# Tuning a minibinder for a Paenibacillus helix-turn-helix protein

The target is a helix-turn-helix domain containing protein from Paenibacillus.

Target sequence: MASKGIEKDRRSIYLACEEMDFTWKRKDVDDFELMWSEGKSIRQIGEVLNRDPDEVLVLALDRIKNRKIEERPGGALGAMA

Starting binder: SNSNITPEEFIRGFKVLVKILMRYFRILERLRGKISREEEEEILEEMAEEVRRAGREQGMPPKIVELIIELFIWLVLP

Here is the predicted structure of the unmutated complex.
């Protein structure tokens, strides 16, 4: 409660971004990469990890940029069922 | 480069772009298997124009906006 009243050092980031979280536990990043290799879509991965698909998309962009995931059939949409 | 915006403004603008990307992701997901590769590319050109416009409105560096577009296209059209 009181920390909200003195958020000058955090309030600009908090104001813009509270509903979207770019932080990830290492375990969940590893799980994302495994599920990517298994052909799961970004939506399916979000369901498993209990994360917003928007946040999973951002992780995917990061992993691609850093060459930690490879292209796969279907890309972000995953393997067809 | 981010020299002309604050980190907070950048994060806000980036999240706006991500929302646009996810809207197009859902469109491509719905149309999967129902449209040609050429039609997919046309949708992605429309996405790129919208992301560029939003990026300018948010004050995002143009080179970063183009990188985001390129990575998304790579992600959805392997």
């Amino acid at each position: 409660m009181a920390s909200k009243g003195i958020e000058k050092d955090r309030r600009s980031i908090y104001l813009a971004c509270e509903e979207m979280d770019f932080t990830w536990k290492r375990k969940d990043v590893d799980d994302f990469e495994l599920m990517w290799s298994e052909g799961k879509s970004i939506r399916q991965i979000g369901e498993v990890l209990n994360r917003d698909p928007d946040e999973v998309l951002v992780l995917a962009l990061d992993r691609i940029k850093n060459r930690k995931i490879e292209e796969r059939p279907g890309g972000a949409l995953g393997a067809m069922a | 480069s981010n020299s002309n915006i604050t980190p907070e403004e950048f994060i806000r603008g980036f999240k706006v772009l991500v929302k646009i990307l996810m809207r197009y992701f859902r469109i491509l997901e719905r149309l999967r298997g129902k449209i040609s590769r050429e039609e997919e590319e046309e949708i992605l050109e429309e996405m790129a124009e919208e992301v560029r416009r939003a990026g300018r409105e948010q004050g995002m560096p143009p080179k970063i906006v183009e990188l985001i577009i390129e990575l998304f296209i790579w992600l959805v059209l392997p």

All structures and effects on binding described here are computed estimates, and none has been tested experimentally.

1. Is the binder's K19Y variant a weaker or stronger partner for the target? Apparently neither: predicted binding is about the same. Binder K19, in helix 1, forms a salt bridge with target D54, whereas the tyrosine rests against target A16 and C17. Elsewhere, binder R12 gains a contact with target L15, binder K15 hydrogen-bonds to the backbone of target E18, and binder V18 loses touch with target D54. These gains and losses may cancel, and the starting design stays.

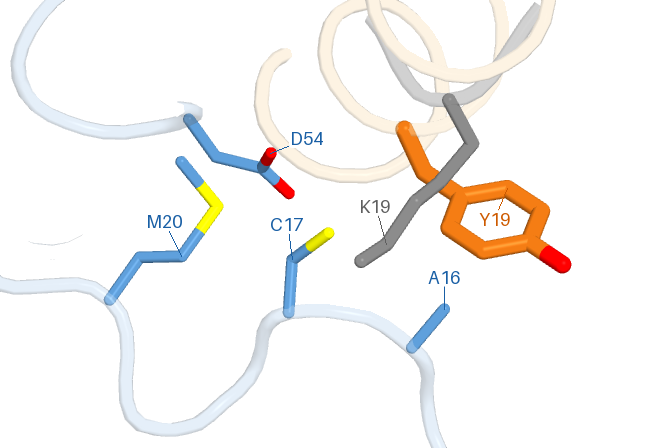
K19Y is shown with the old side chain in gray, the new one in orange, and target A16, C17, M20 and D54 in blue. These views use one predicted model apiece and draw its polar contacts as dashes; some don't hold up in repeat predictions, and the text doesn't count them.

2. If the budget covers only mutations that improve binding, does R32I qualify? It doesn't; predicted binding goes down. From a binder loop, R32 hydrogen-bonds to the backbone of target L77 and G78 and lies against target L77 and M80. Isoleucine's side chain cannot make those bonds, which may explain the loss, although the candidate has no reliable bound structure to inspect.

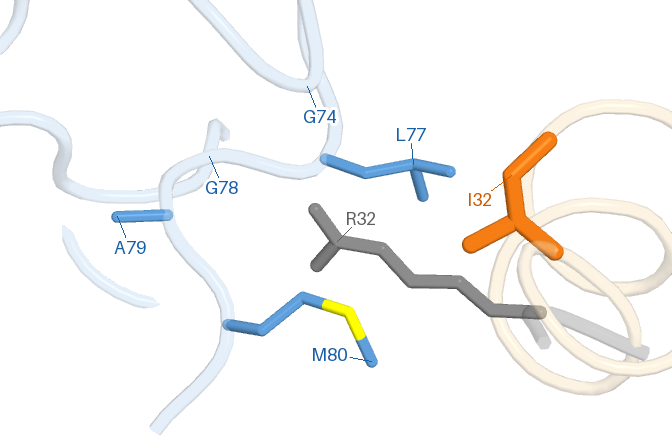
R32I is laid onto the earlier design's pose, beside target G74, L77, G78, A79 and M80.

3. Does L28P affect how the binder holds the target? It seems to: modeled binding weakens. Binder L28 only grazes target L77, yet with proline the binder cannot be placed with confidence. The position lies in helix 1, and proline lacks the backbone NH used in helical hydrogen bonds, so a disturbed helix is a plausible cause.

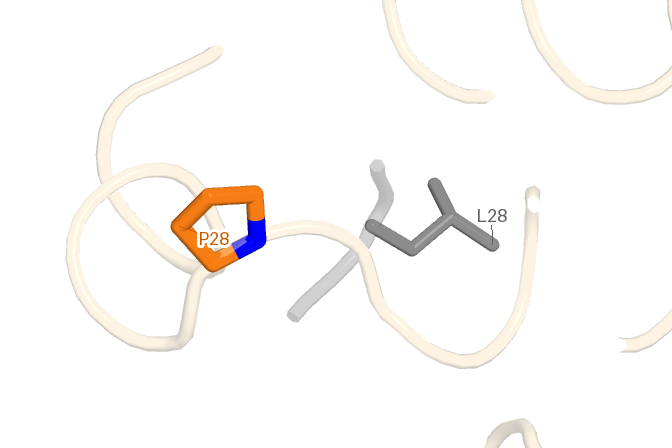
L28P is laid onto the earlier design's pose, with no target residue near enough to draw.

4. Does K15N make a weaker or stronger partner? Weaker, the prediction suggests. Binder K15, in helix 1, hydrogen-bonds to the backbone of target M20 and nestles against M20 and F22 in a target loop. The candidate's placement is uncertain, but asparagine is probably too short to offer lysine's combination of a nonpolar stem and a far-reaching polar tip.

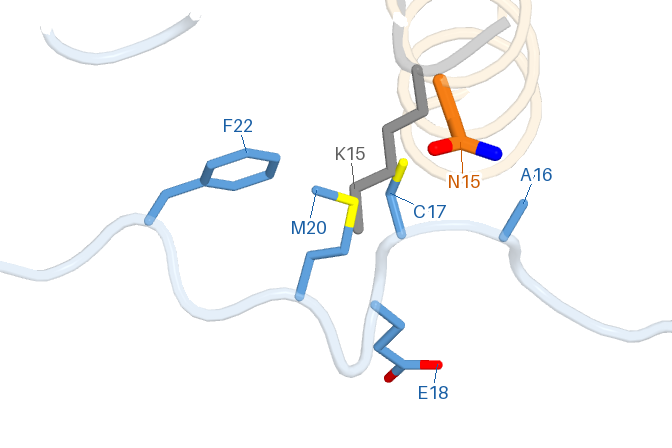
K15N is shown with target A16, C17, E18, M20 and F22.

5. Does M22L earn a place on a budget reserved for better binders? No; computed binding falls. Binder M22, also in helix 1, fits against P53, D54 and L57 on a target helix, and no dependable pose emerges with leucine. Both side chains are hydrophobic, so this spot may need the flexible, unbranched shape of methionine.

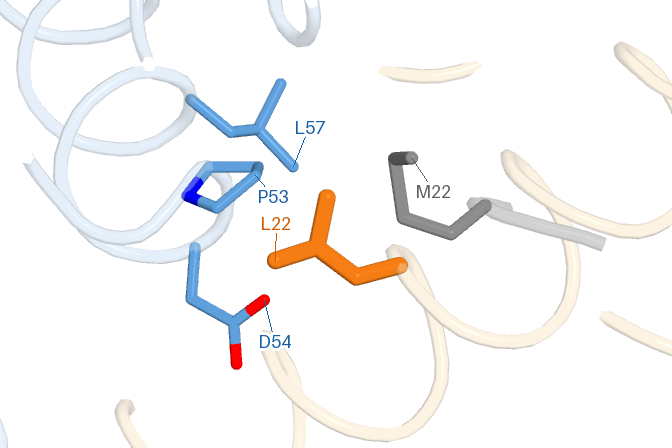
M22L appears beside target P53, D54 and L57.

6. Does V76L make a difference to binding? It seems to: predicted binding weakens. Binder V76, in helix 3, makes only glancing contact with target A76, and the leucine candidate has no clear docking position. Leucine's extra bulk may be hard to accommodate, but the contacts do not settle the cause. The starting design is still the best design so far.

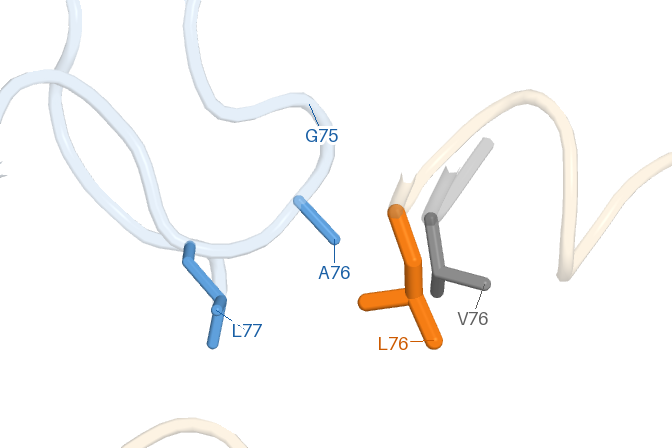
V76L is shown near target G75, A76 and L77.

7. Is the W74R candidate a weaker or stronger partner? Far stronger, by prediction. Binder W74, in helix 3, lies against target I64 and E71, while the arginine keeps only I64. Binder L71 gains a contact with target K65, and binder L75 stops packing against target A76. A flexible, positive side chain may suit the neighborhood of the target's acidic E71, though this model shows no salt bridge between them, and the contacts alone do not explain so large a gain. W74R is carried forward.

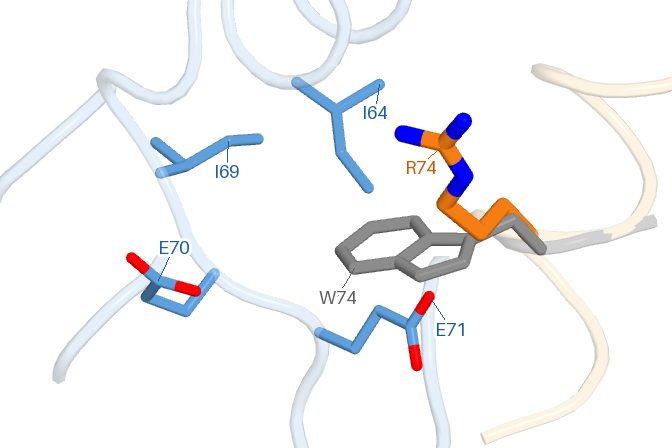
W74R is shown with target I64, I69, E70 and E71.

8. With only improvements worth paying for, does adding M47E qualify? It doesn't; predicted binding drops sharply against the best design so far. Neither methionine nor glutamate at this position in binder helix 2 touches the target steadily. Binder K15 gains a hydrogen bond to the backbone of target E18, and binder R32 loses contact with target M80, which hardly accounts for the drop. The new charge may unsettle the binder's own fold.

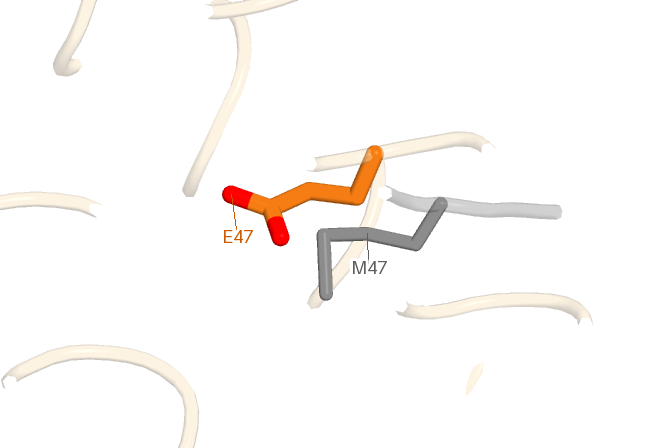
M47E is shown with no target residue close enough to draw.

9. Does L75Q change how the binder binds? It seems to: modeled binding becomes much weaker. Binder L75, in helix 3, sits among target W36, A60, L61 and I64, and its backbone hydrogen-bonds to that of target A76. Glutamine leaves no trustworthy pose, probably because its polar amide is a poor match for this hydrophobic pocket.

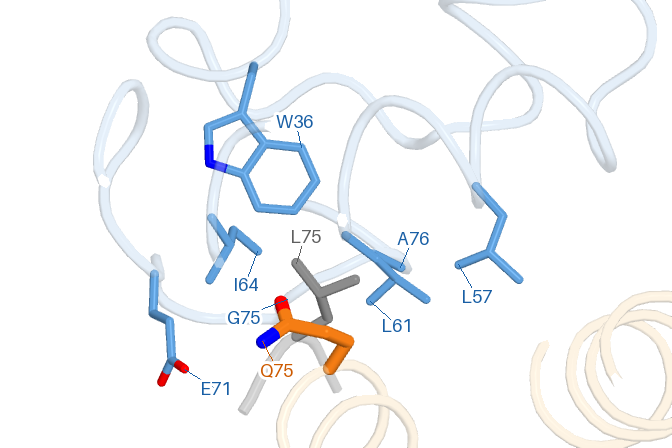
L75Q appears among target W36, L57, L61, I64, E71, G75 and A76.

10. Is the binder a weaker or stronger partner with L21F? Far weaker, it appears from the model. Both side chains reach target L57 from helix 1, but in helix 3, binder L67 and L71 lose target K65, and binder L75 loses target W36. The larger ring may nudge that helix out of position, so it pays to look beyond the mutated residue.

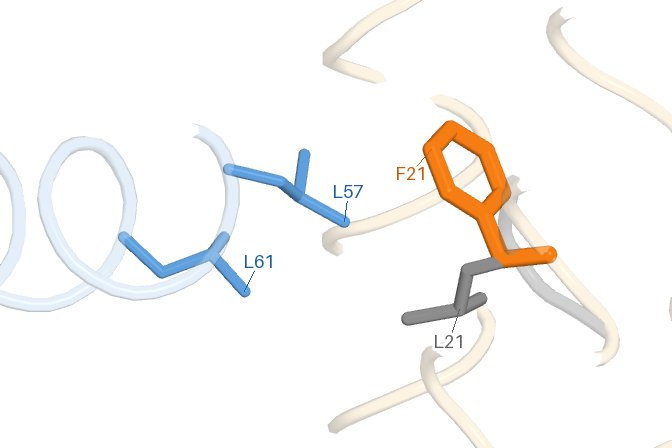
L21F is shown next to target L57 and L61.

11. Would F25M make the cut if only gains in binding count? It wouldn't; predicted binding goes down. Binder F25, in helix 1, touches target I42, A76 and L77, whereas methionine retains only I42. Losing hold of the target loop that carries A76 and L77 is the likely cost.

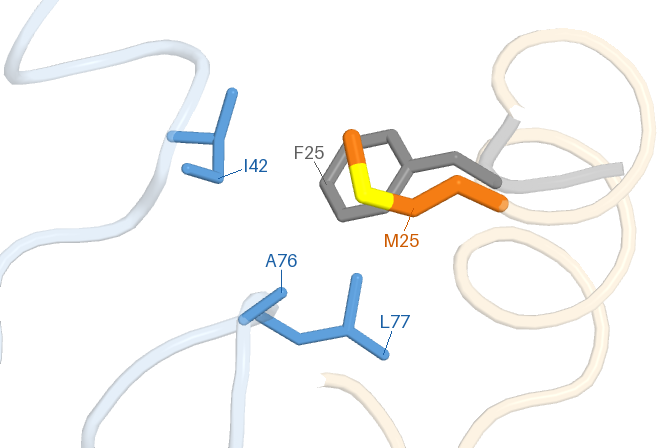
F25M is shown with target I42, A76 and L77.

12. Does L71V affect binding? It seems to: computed binding weakens greatly. Binder L71, in helix 3, leans on target K65. Valine keeps that contact and adds target L61, while binder L75 regains its packing against target A76, so the contacts do not explain the result. One possibility is that valine, which branches close to the backbone, suits the helix less well.

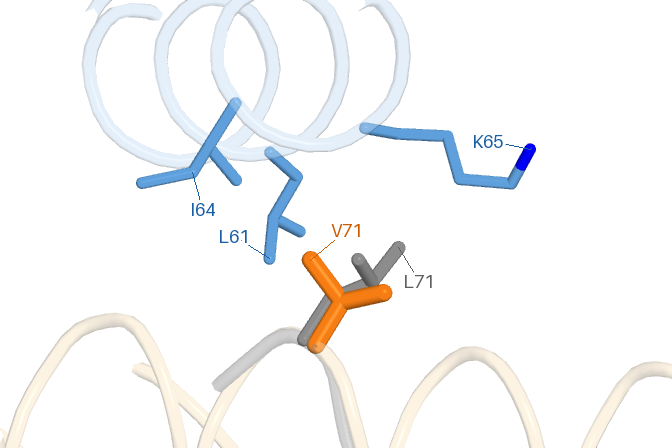
L71V appears beside target L61, I64 and K65.

13. Does R32H give a weaker or stronger partner? Much weaker, according to the prediction. Histidine in this binder loop still touches target L77 and M80, but arginine's hydrogen bonds to the backbone of target L77 and G78 are gone. Packing alone appears to be insufficient here.

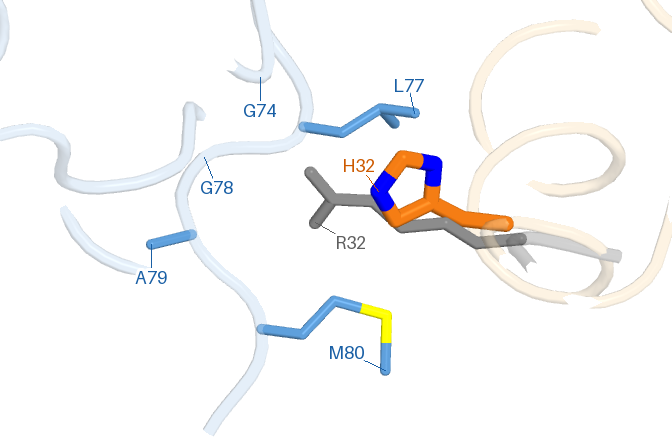
R32H is shown with target G74, L77, G78, A79 and M80.

14. Is L67E worth funding when only better binding will do? It is; predicted binding goes up. Binder L67, in helix 3, rests against target K65, and glutamate preserves that contact while adding a salt bridge to the same lysine. The pairing of opposite charges probably supplies the gain. L67E joins W74R in the best design so far.

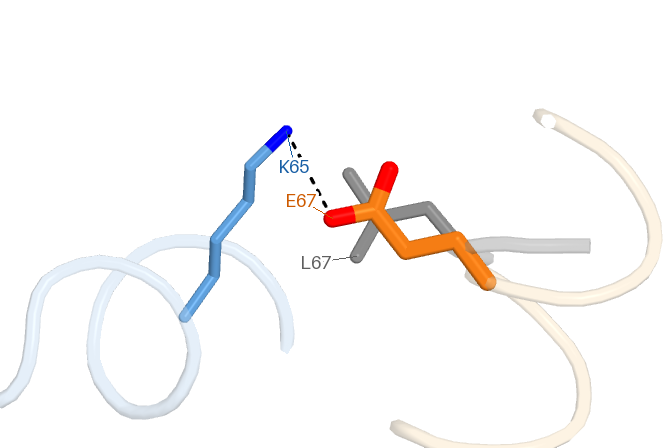
L67E is shown beside target K65.

15. Does R32V alter the binder's hold on the target? It seems to: predicted binding falls steeply. Valine touches target L77 but gives up target M80 and the hydrogen bonds to the target loop's backbone. As with isoleucine and histidine, the likely problem is the loss of arginine's long reach and hydrogen-bonding tip.

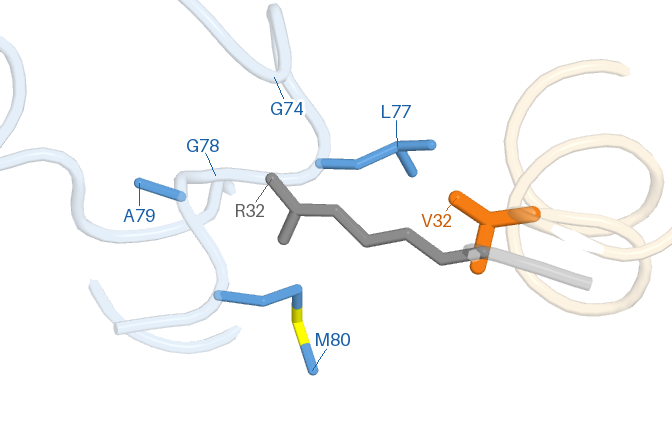
R32V appears near target G74, L77, G78, A79 and M80.

16. Is the F72M candidate a weaker or stronger partner? Weaker, the model suggests. In binder helix 3, phenylalanine and methionine both meet target L57, so no lost contact accounts for the decline. The rigid aromatic ring may fill the space better than a flexible chain.

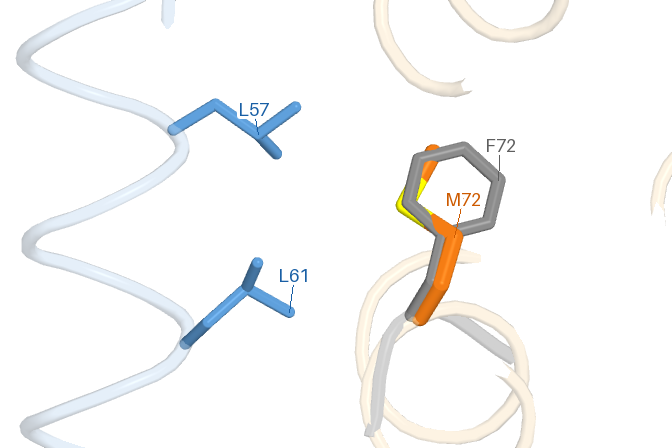
F72M is shown with the old binder laid onto the new pose, beside target L57 and L61.

17. On a budget limited to improvements, does F25L qualify? It doesn't; predicted binding is flat, and binder F25 stays. Leucine keeps the contacts with target I42, A76 and L77, although binder K15 loses its packing and hydrogen bond with target C17. Set beside F25M, this suggests that spanning the whole hydrophobic patch matters more than having an aromatic ring.

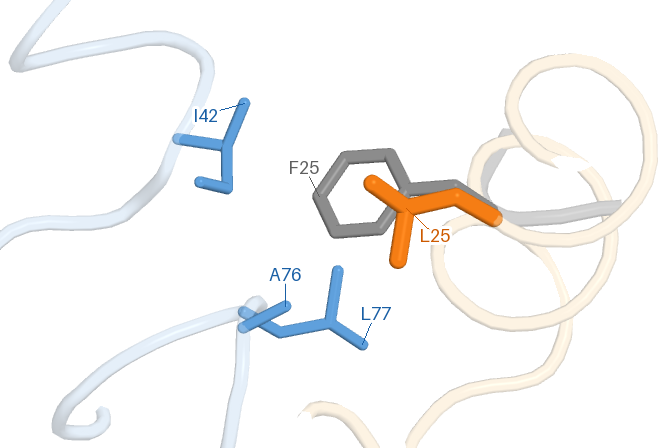
F25L is shown against target I42, A76 and L77.

18. Does E38K affect how the binder binds? It doesn't appear to; computed binding is about the same, and the mutation is not kept. Neither side chain at this position in binder helix 2 makes lasting contact with the target, which may be why the charge reversal is tolerated. Binder K15 stops packing against target C17, and binder F25 against target I42, without evident cost.

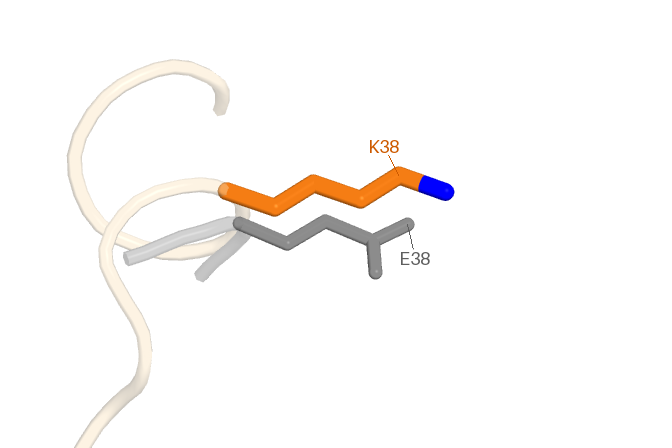
E38K is shown with no target residue within drawing distance.

The best design overall carries W74R and L67E and is predicted to bind far better than the starting binder. Its interface is modeled with confidence, and in this structure binder R74 also forms a salt bridge with target E71.

Final binder: SNSNITPEEFIRGFKVLVKILMRYFRILERLRGKISREEEEEILEEMAEEVRRAGREQGMPPKIVEEIIELFIRLVLP

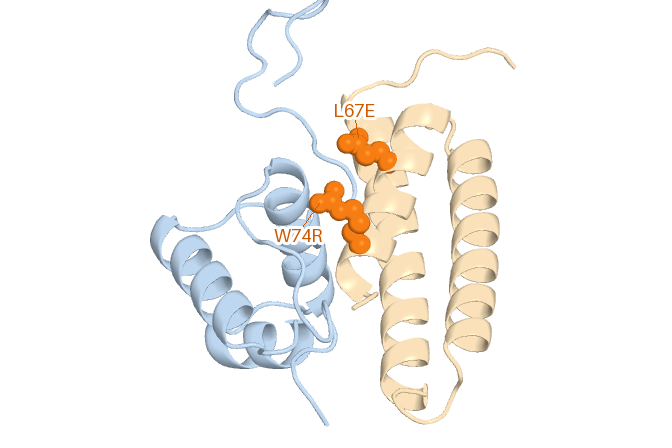
The whole final complex is shown with the target in pale blue, the binder in pale orange, and the side chains from L67E and W74R as orange spheres.

What does this target want from a binder? The predictions favor a closely fitted hydrophobic face built from helices 1 and 3. Binder F14 and V18 cover target V58, and binder L21, M22 and F72 gather around target L57. Binder L75 fills the pocket of target W36, A60, L61 and I64, while binder position 25 takes either phenylalanine or leucine to span target I42, A76 and L77.

Around that face, the predictions favor long, charged side chains. Binder K15 and R32 hydrogen-bond to the backbone of target loops, and binder E29, E67 and R74 pair with target R43, K65 and E71, respectively. The roles of binder F14, V18 and E29 rest on modeled contacts alone, since no candidate changes them.

The predictions argue against shortening binder K15 or R32, making position 75 polar, placing proline at position 28, or introducing glutamate at position 47. They also call for caution with swaps that look conservative: L21F, M22L, F25M, L71V, F72M and V76L all keep a hydrophobic side chain, and all are expected to weaken binding.